Side-chain replacements in a minibinder against a nuclear transport factor 2 family protein

The target was a nuclear transport factor 2 family protein from an unclassified Neptuniibacter.

Target sequence: MDNWLSEYALALSQLNSENLSELSMHLADEVEFRDPFTHTFTHAEFIQVLDDMFNRLDDVRFDIHSHIQSDHMGVLQWTFYASNKYTGEIKFDGMSQVFADQEGKVTYHCDYWDASALMEKVPLMGRVIGFMRKRMSHQKAQV

Starting binder sequence: SPDELLTPEEFKELFRELKRAVEEEARRQGFDPEEMRRKLDEAERMVNRFVDDAARRGEELTFGDFMFQAIKVFIYVFAN

Computed backbone of the complex, before any changes:
Amino acid sequence: MDNWLSEYALALSQLNSENLSELSMHLADEVEFRDPFTHTFTHAEFIQVLDDMFNRLDDVRFDIHSHIQSDHMGVLQWTFYASNKYTGEIKFDGMSQVFADQEGKVTYHCDYWDASALMEKVPLMGRVIGFMRKRMSHQKAQV
Amino acid sequence: SPDELLTPEEFKELFRELKRAVEEEARRQGFDPEEMRRKLDEAERMVNRFVDDAARRGEELTFGDFMFQAIKVFIYVFAN
């Protein structure tokens, strides 16, 4: 019971496009997942997010550096790696808050990472941000 | 402000303006025109679906929602 986080961390560190069902064994049916851009409420949705990630990115890996468990809450510290032809190499650090139920099944998983680290790798994102910033400047009082 | 309300039509039109601006920049940077058009059209379809779904639920849309959705769809079509 007390090592559910270690087992989950190991599953995440070994994750690939062919073993998503093994991660499923660690998840409650109604697991809630969040990150800066995504919010899902079911096991099937979370697995689909991961499947989409592995289908669209190359060399995806989570290096889990450490974890701390306090009863049914856990924290993971990791580095994410990936690549594709548009972004080049993607690398950023992050942390996850994770909750588990009495059986050690994960019920909540929230990833915290600096979204700007991914955004700066996306082609033309500077133009997108500039467009939005220009509109915000016209709406605000001038300094 | 991020709290400014946008009608569904205003939201979609604002995204078309963004799409045109990005397409112009893509040409200047030498991106393949046909590949770029496909990606931008996909992004627009994603935004239009988001807007239509929100309208069906009677949800208000803000400029904050626009900024978030624009970033999200661009990440999706280029980083995926």
């Amino acid at each position: 019971m007390d090592n559910w986080l270690s087992e989950y961390a190991l599953a995440l560190s070994q994750l690939n496009s062919e073993n998503l069902s093994e991660l499923s064994m660690h998840l409650a049916d109604e697991v809630e997942f969040r990150d800066p851009f995504t919010h899902t409420f079911t096991h099937a949705e979370f697995i689909q997010v991961l499947d989409d990630m592995f289908n669209r990115l190359d060399d995806v890996r989570f290096d889990i550096h450490s974890h701390i468990q306090s009863d049914h809450m856990g924290v993971l510290q990791w580095t994410f790696y990936a690549s594709n032809k548009y972004t080049g190499e993607i690398k950023f650090d992050g942390m996850s808050q994770v909750f588990a139920d009495q059986e050690g099944k994960v019920t909540y998983h929230c990833d915290y990472w600096d979204a700007s680290a991914l955004m700066e790798k996306v082609p033309l994102m500077g133009r997108v941000i500039g467009f939005m910033r220009k509109r915000m400047s016209h709406q605000k009082a001038q300094v | 402000s991020p709290d400014e309300l946008l009608t569904p039509e205003e939201f979609k039109e604002l995204f078309r303006e963004l799409k045109r601006a990005v397409e112009e920049e893509a040409r200047r940077q030498g991106f393949d025109p046909e590949e770029m058009r496909r990606k931008l059209d996909e992004a627009e379809r994603m935004v239009n679906r988001f807007v239509d779904d929100a309208a069906r639920r009677g949800e208000e849309l803000t400029f904050g929602d626009f900024m978030f959705q624009a970033i999200k769809v661009f990440i999706y079509v280029f980083a995926n």

All structures and binding outcomes described here were computed, not measured.

Trial 1. The starting binder, the first reference for comparison, received L to F at position 14, A to K at 26 and F to L at 66. L14 and F66 had touched target F131, L14 also R135, and A26 L124. Predicted binding was far worse, with no reliable placement on the target. Lysine may have suited the nonpolar L124 poorly, but its effect was not isolated.

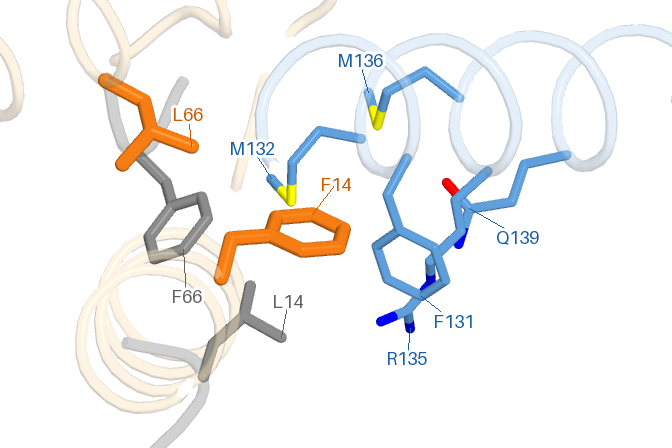
L to F at 14 and F to L at 66 near target F131 and R135, with old side chains gray, new ones orange and target residues blue. In every panel, a dashed line is a polar contact in that particular model; some don't hold up in repeat predictions, and the text doesn't count them.

Trial 2. Binder helix 3 took F to W at position 68 and I to V at 71. Both originals had contacted target F37, with I71 also reaching M119, M125, I129 and M132. The pair was predicted to weaken binding. W68 stayed against F37, but V71 lost I129 and M132, suggesting that valine underfilled this hydrophobic patch.

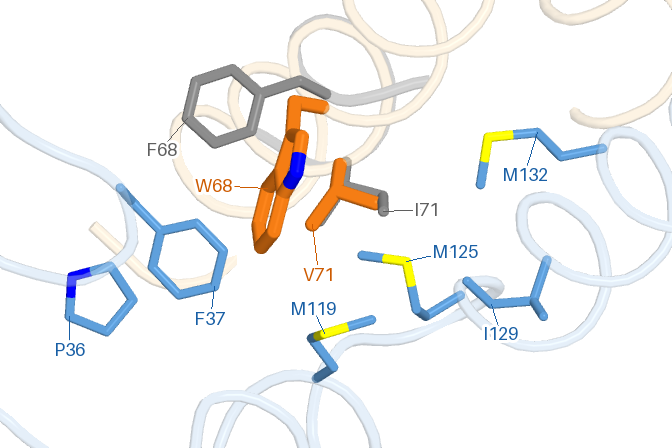
I to V at 71 and F to W at 68 near target F37, I129 and M132.

Trial 3. The replacements were Q to Y at position 29, F to D at 31 and E to Y at 35. Q29 had grazed target L124, F31 had covered P123 and L124, and E35 had formed a salt bridge with K85 and a hydrogen bond with Y86. A large predicted loss followed, leaving the complex uncertain. Placing aspartate's charge against nonpolar residues was one plausible cost.

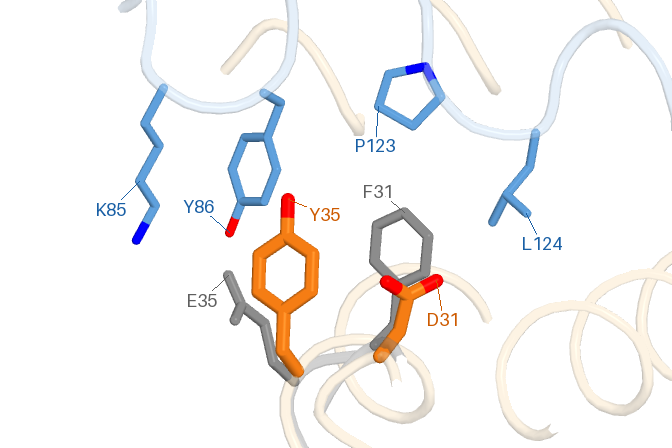
E to Y at 35 and F to D at 31, overlaid on the reference pose near target K85, Y86, P123 and L124.

Trial 4. L to A at position 18 came with K to A at 39 and Y to L at 76. L18 had rested on target V128 and F131, K39 on Y86, and Y76 on R56 while hydrogen bonding to D52. The variant was predicted to bind much worse. A18 kept only F131, A39 left Y86 and L76 merely brushed F37. Contacts shifted elsewhere too, apparently without making up for the smaller side chains.

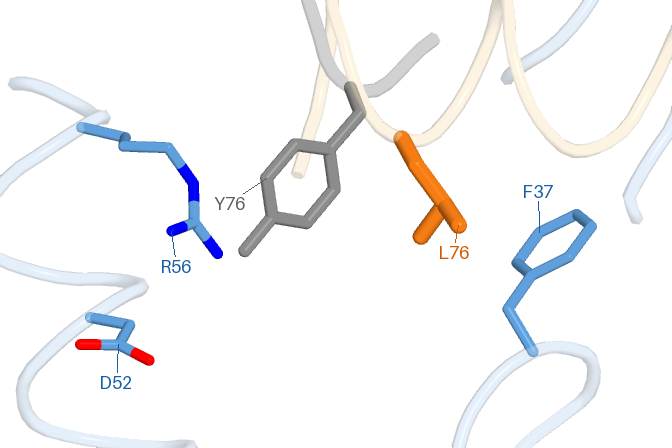
Y to L at 76 with target F37, D52 and R56.

Trial 5. F to Y at position 68 and F to N at 74 altered rings that had touched target F37 and V128, respectively. This was predicted to be very damaging, and no dependable complex emerged. Both replacements added polar groups, which probably gave up water without finding new hydrogen-bond partners.

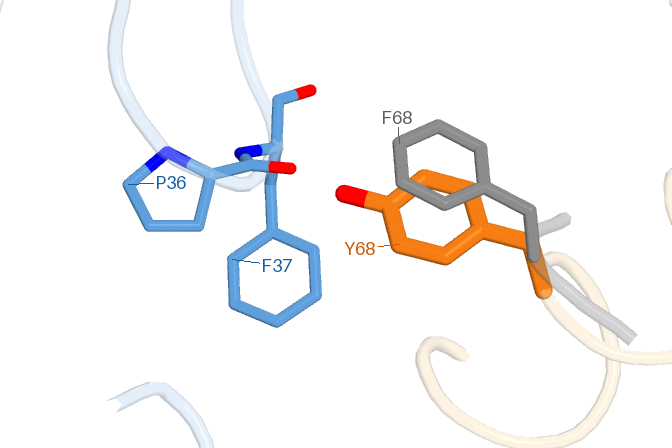
F to Y at 68, overlaid on the reference pose beside target P36 and F37.

Trial 6. The binder received M to Q at position 67, A to L at 79 and N to S at 80. M67 had contacted target M132 and M136, A79 had skimmed a patch including L57 and N84, and N80 had met R56. Predicted binding weakened sharply, and the arrangement was unresolved. Polar glutamine may have matched the methionines poorly, though the three effects could not be separated.

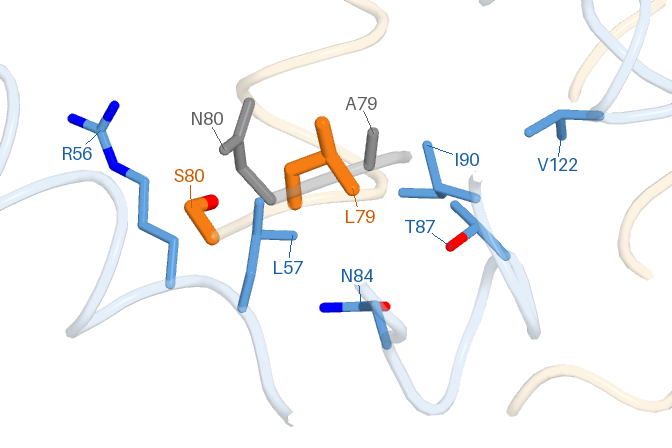
A to L at 79 and N to S at 80 near target R56, L57 and N84.

Trial 7. Binder helix 1 took A to R at position 21 and E to D at 25. A21 had lightly touched target R127 and F131, while E25 had lain against L124 and R127. The pair was predicted to be tolerated, without a gain, and was not kept. D25 formed a salt bridge with R127 but left L124, and R21 reached F131 but approached the target's positive K134. Benefits and costs may have cancelled.

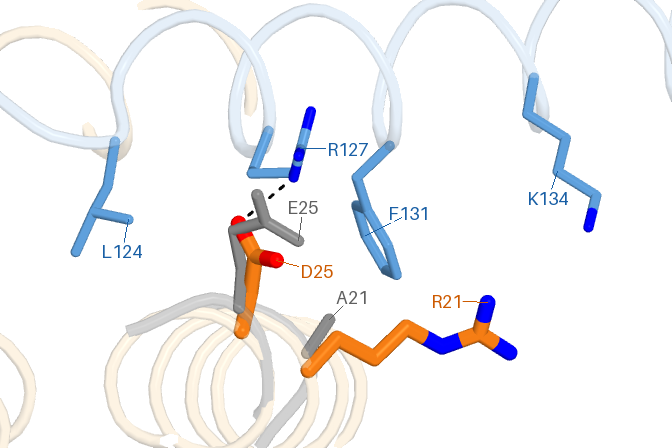
E to D at 25 and A to R at 21 with target L124, R127, F131 and K134.

Trial 8. Next came F to W at position 31, I to M at 71 and N to Q at 80. F31 had touched target P123 and L124, I71 the methionine-rich patch, and N80 R56. Predicted binding was essentially unchanged, so the reference stayed. W31 met Y86 and P123, M71 retained only M132, and Q80 grazed R56. The thinner contacts did not explain the even result.

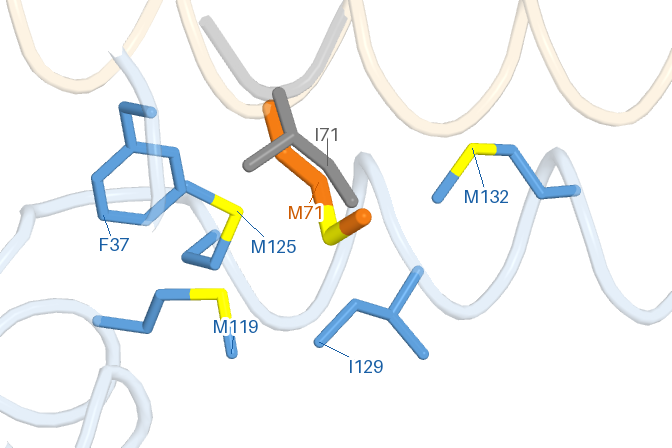
I to M at 71 among target F37, M119, M125, I129 and M132.

Trial 9. E to A at position 23 accompanied Y to F at 76. E23 had lacked a steady target partner, whereas Y76 had engaged target D52 and R56. The outcome was a large predicted loss with no trustworthy placement. Phenylalanine lacked the hydroxyl for bonding to D52, but an indirect effect of position 23 was also possible.

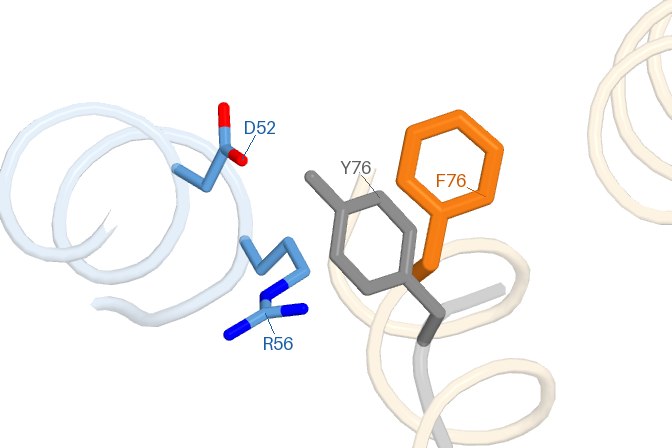
Y to F at 76 beside target D52 and R56.

Trial 10. The replacements were E to D at position 17, L to M at 18 and I to A at 71. E17 had touched target F131, L18 V128 and F131, and I71 the methionine-rich patch. Together they were predicted to weaken binding greatly. D17 and M18 kept those partners, while A71 only brushed M119 and M125, pointing to lost bulk at 71 as the likeliest cause.

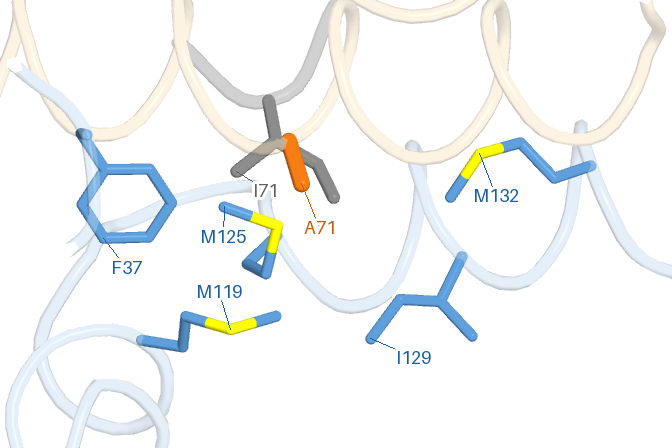
I to A at 71 among target F37, M119, M125, I129 and M132.

Trial 11. L to V at position 18 joined A to S at 26 and K to A at 72. L18 had contacted target V128 and F131, A26 L124, and K72 F37, including a hydrogen bond to its backbone. The variant was predicted to bind far worse and could not be placed reliably. Shortening 18 and 72 may have loosened the packing of two binder helices against the target.

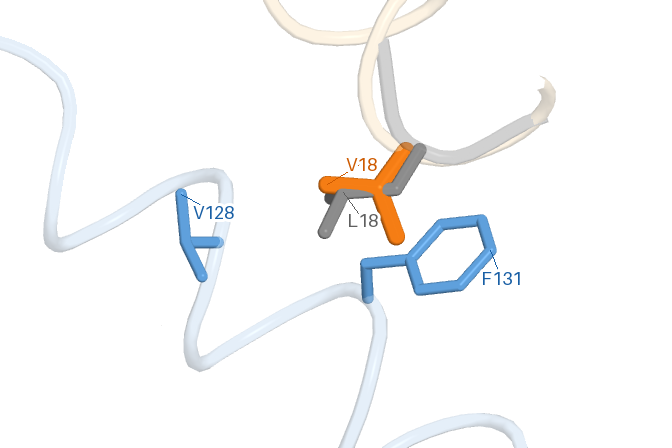
L to V at 18, overlaid on the reference pose near target V128 and F131.

Trial 12. The binder's end took F to N at position 78 and N to H at 80. F78 had nestled against target Y86, V122 and P123, and N80 against R56. The predicted loss was large, with no clear binding geometry. Small, polar asparagine probably could not stand in for the aromatic ring.

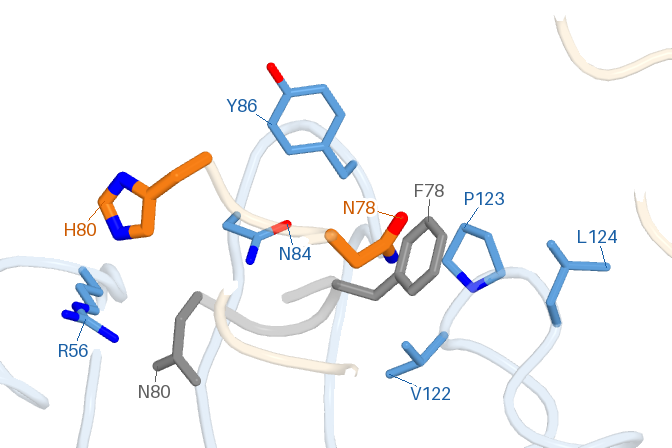
F to N at 78 and N to H at 80 near target R56, Y86, V122 and P123.

Trial 13. F to W at position 68 was paired with K to R at 72. Both originals had touched target F37, and K72 had bonded to its backbone. The combination was predicted to be damaging. Both new residues still met F37, but the hydrogen bond vanished. Since trial 2 also contained W68, the larger ring was a suspect, although never tested alone.

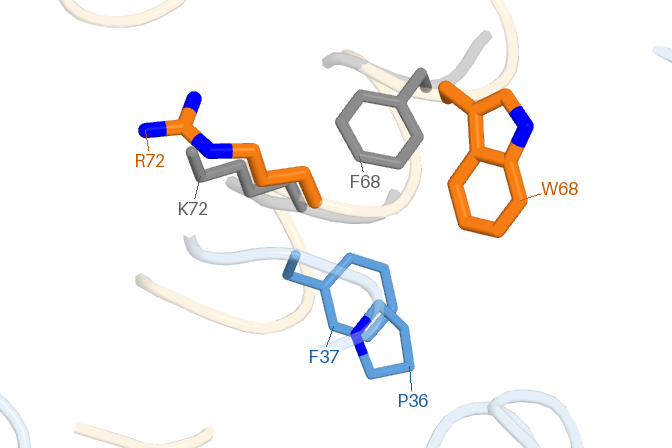
F to W at 68 and K to R at 72 beside target P36 and F37.

Trial 14. Binder helix 2 received E to L at position 35 and K to Y at 39. Both originals had contacted target Y86, and E35 had also paired with K85. Binding was predicted to be much weaker, and the new contacts were uncertain. As in trial 3, removing glutamate's polar interactions may have contributed.

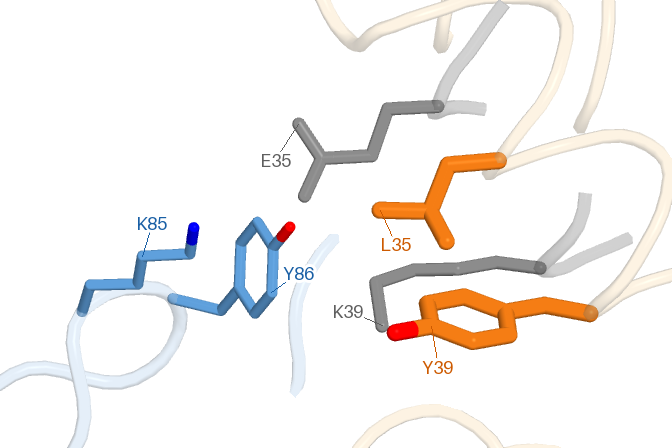
E to L at 35 and K to Y at 39 beside target K85 and Y86.

Trial 15. L to K at position 14 came with E to K at 25. L14 had touched target F131 and R135, and E25 L124 and R127. A large predicted loss resulted, without a credible complex. Each lysine may have been repelled by the nearby target arginine.

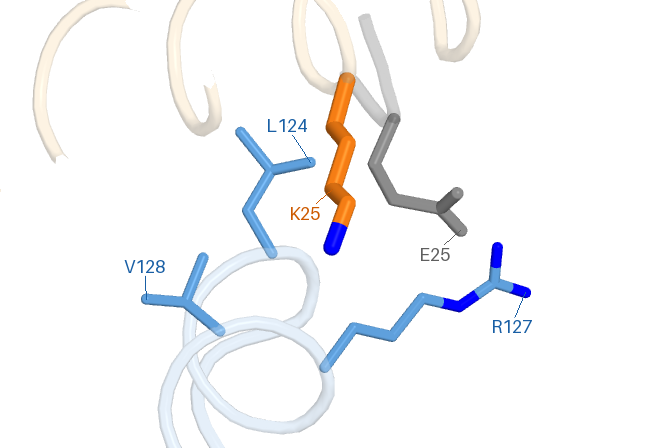
E to K at 25 near target L124, R127 and V128.

Trial 16. The binder took K to I at position 39 and Y to D at 76. K39 had rested on target Y86, while Y76 had engaged D52 and R56. The pair was predicted to strengthen binding, and this variant became the reference. I39 kept Y86, D76 only grazed R56, and binder K72 lost its hydrogen bond to target F37. Nonpolar isoleucine perhaps suited the tyrosine ring better, but the contacts alone did not explain the gain.

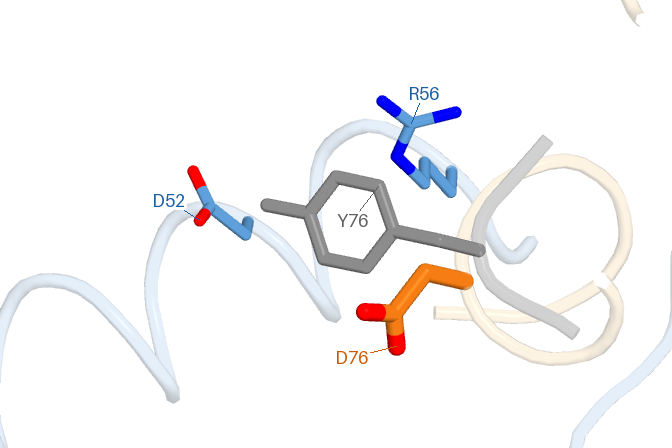
Y to D at 76 beside target D52 and R56.

Trial 17. V to A at position 73 and A to L at 79 were added to that reference. V73 had made no steady target contact, and A79 had skimmed target R56, L57, N84, T87 and L118. The variant was predicted to bind better, and both replacements were carried forward. A73 still had no steady partner, while L79 settled against L118, plausibly filling spare space. This suggested that the loss in trial 6 had involved leucine's companions or the different background.

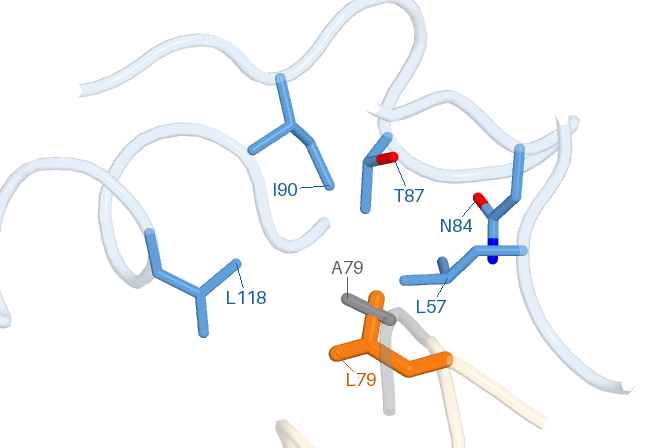
A to L at 79 near target L57, N84 and L118.

Trial 18. Binder helix 3 received A to S at position 70, F to I at 74 and V to A at 77. A70 had brushed target M132, F74 had touched V128, and V77 had lacked a steady partner. The set was predicted to be advantageous and was kept. Contacts at these positions were unchanged, but binder I75 gained target V122, L79 gained N84, and D76 formed a salt bridge with R56. Less bulk at 74 and 77 may have let the helix settle closer.

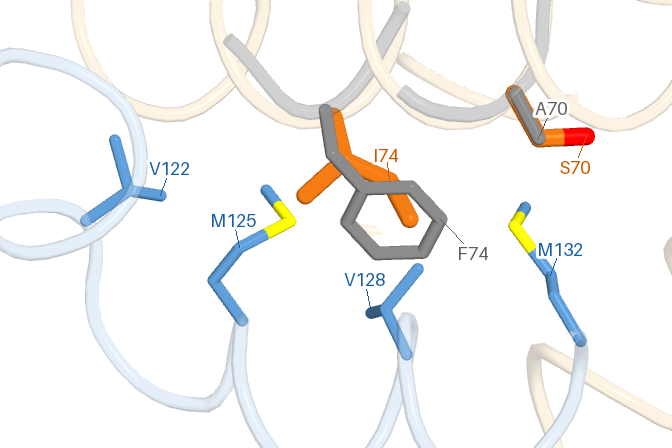
F to I at 74 and A to S at 70 near target V122, M125, V128 and M132.

The best design combined the replacements from trials 16, 17 and 18. It had a confidently modelled interface and was predicted to bind far better than the start.

Final binder sequence: SPDELLTPEEFKELFRELKRAVEEEARRQGFDPEEMRRILDEAERMVNRFVDDAARRGEELTFGDFMFQSIKAIIDAFLN

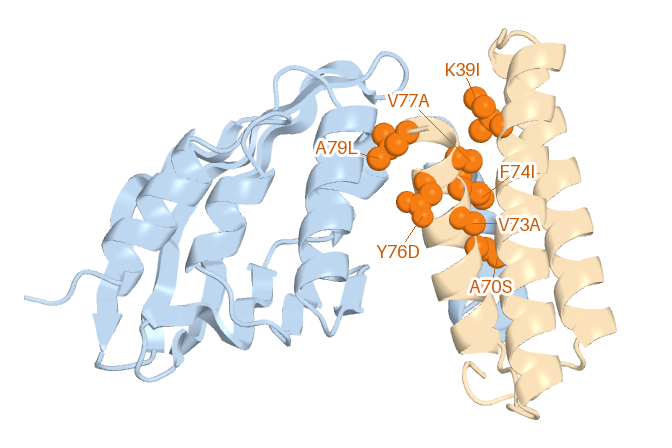
The final complex, with the target pale blue, the binder pale orange and side chains that differ from the start as orange spheres.

Overall, the predictions favored a broad hydrophobic binder face. L14, L18 and F66 covered target F131, while V22, A26, F31 and M36 surrounded L124, and F63 and M67 met M136. Binder position 71 suited a sizeable nonpolar residue, isoleucine or perhaps methionine, against the target's methionine-rich patch. Phenylalanine remained preferred at 68, beside target F37, and at 78, beside Y86 and P123.

The predicted gains came with aliphatic side chains at binder positions 39, 74 and 79 and small ones at 70, 73 and 77. Acidic E17, E35 and D76 supplied polar links to target R135, Y86 and R56, respectively. The predictions disfavored combinations that shrank 18 or 71, put polar groups on hydrophobic contacts, removed E35 or placed lysines beside target arginines. Because every trial combined replacements, each single-position preference remained an inference.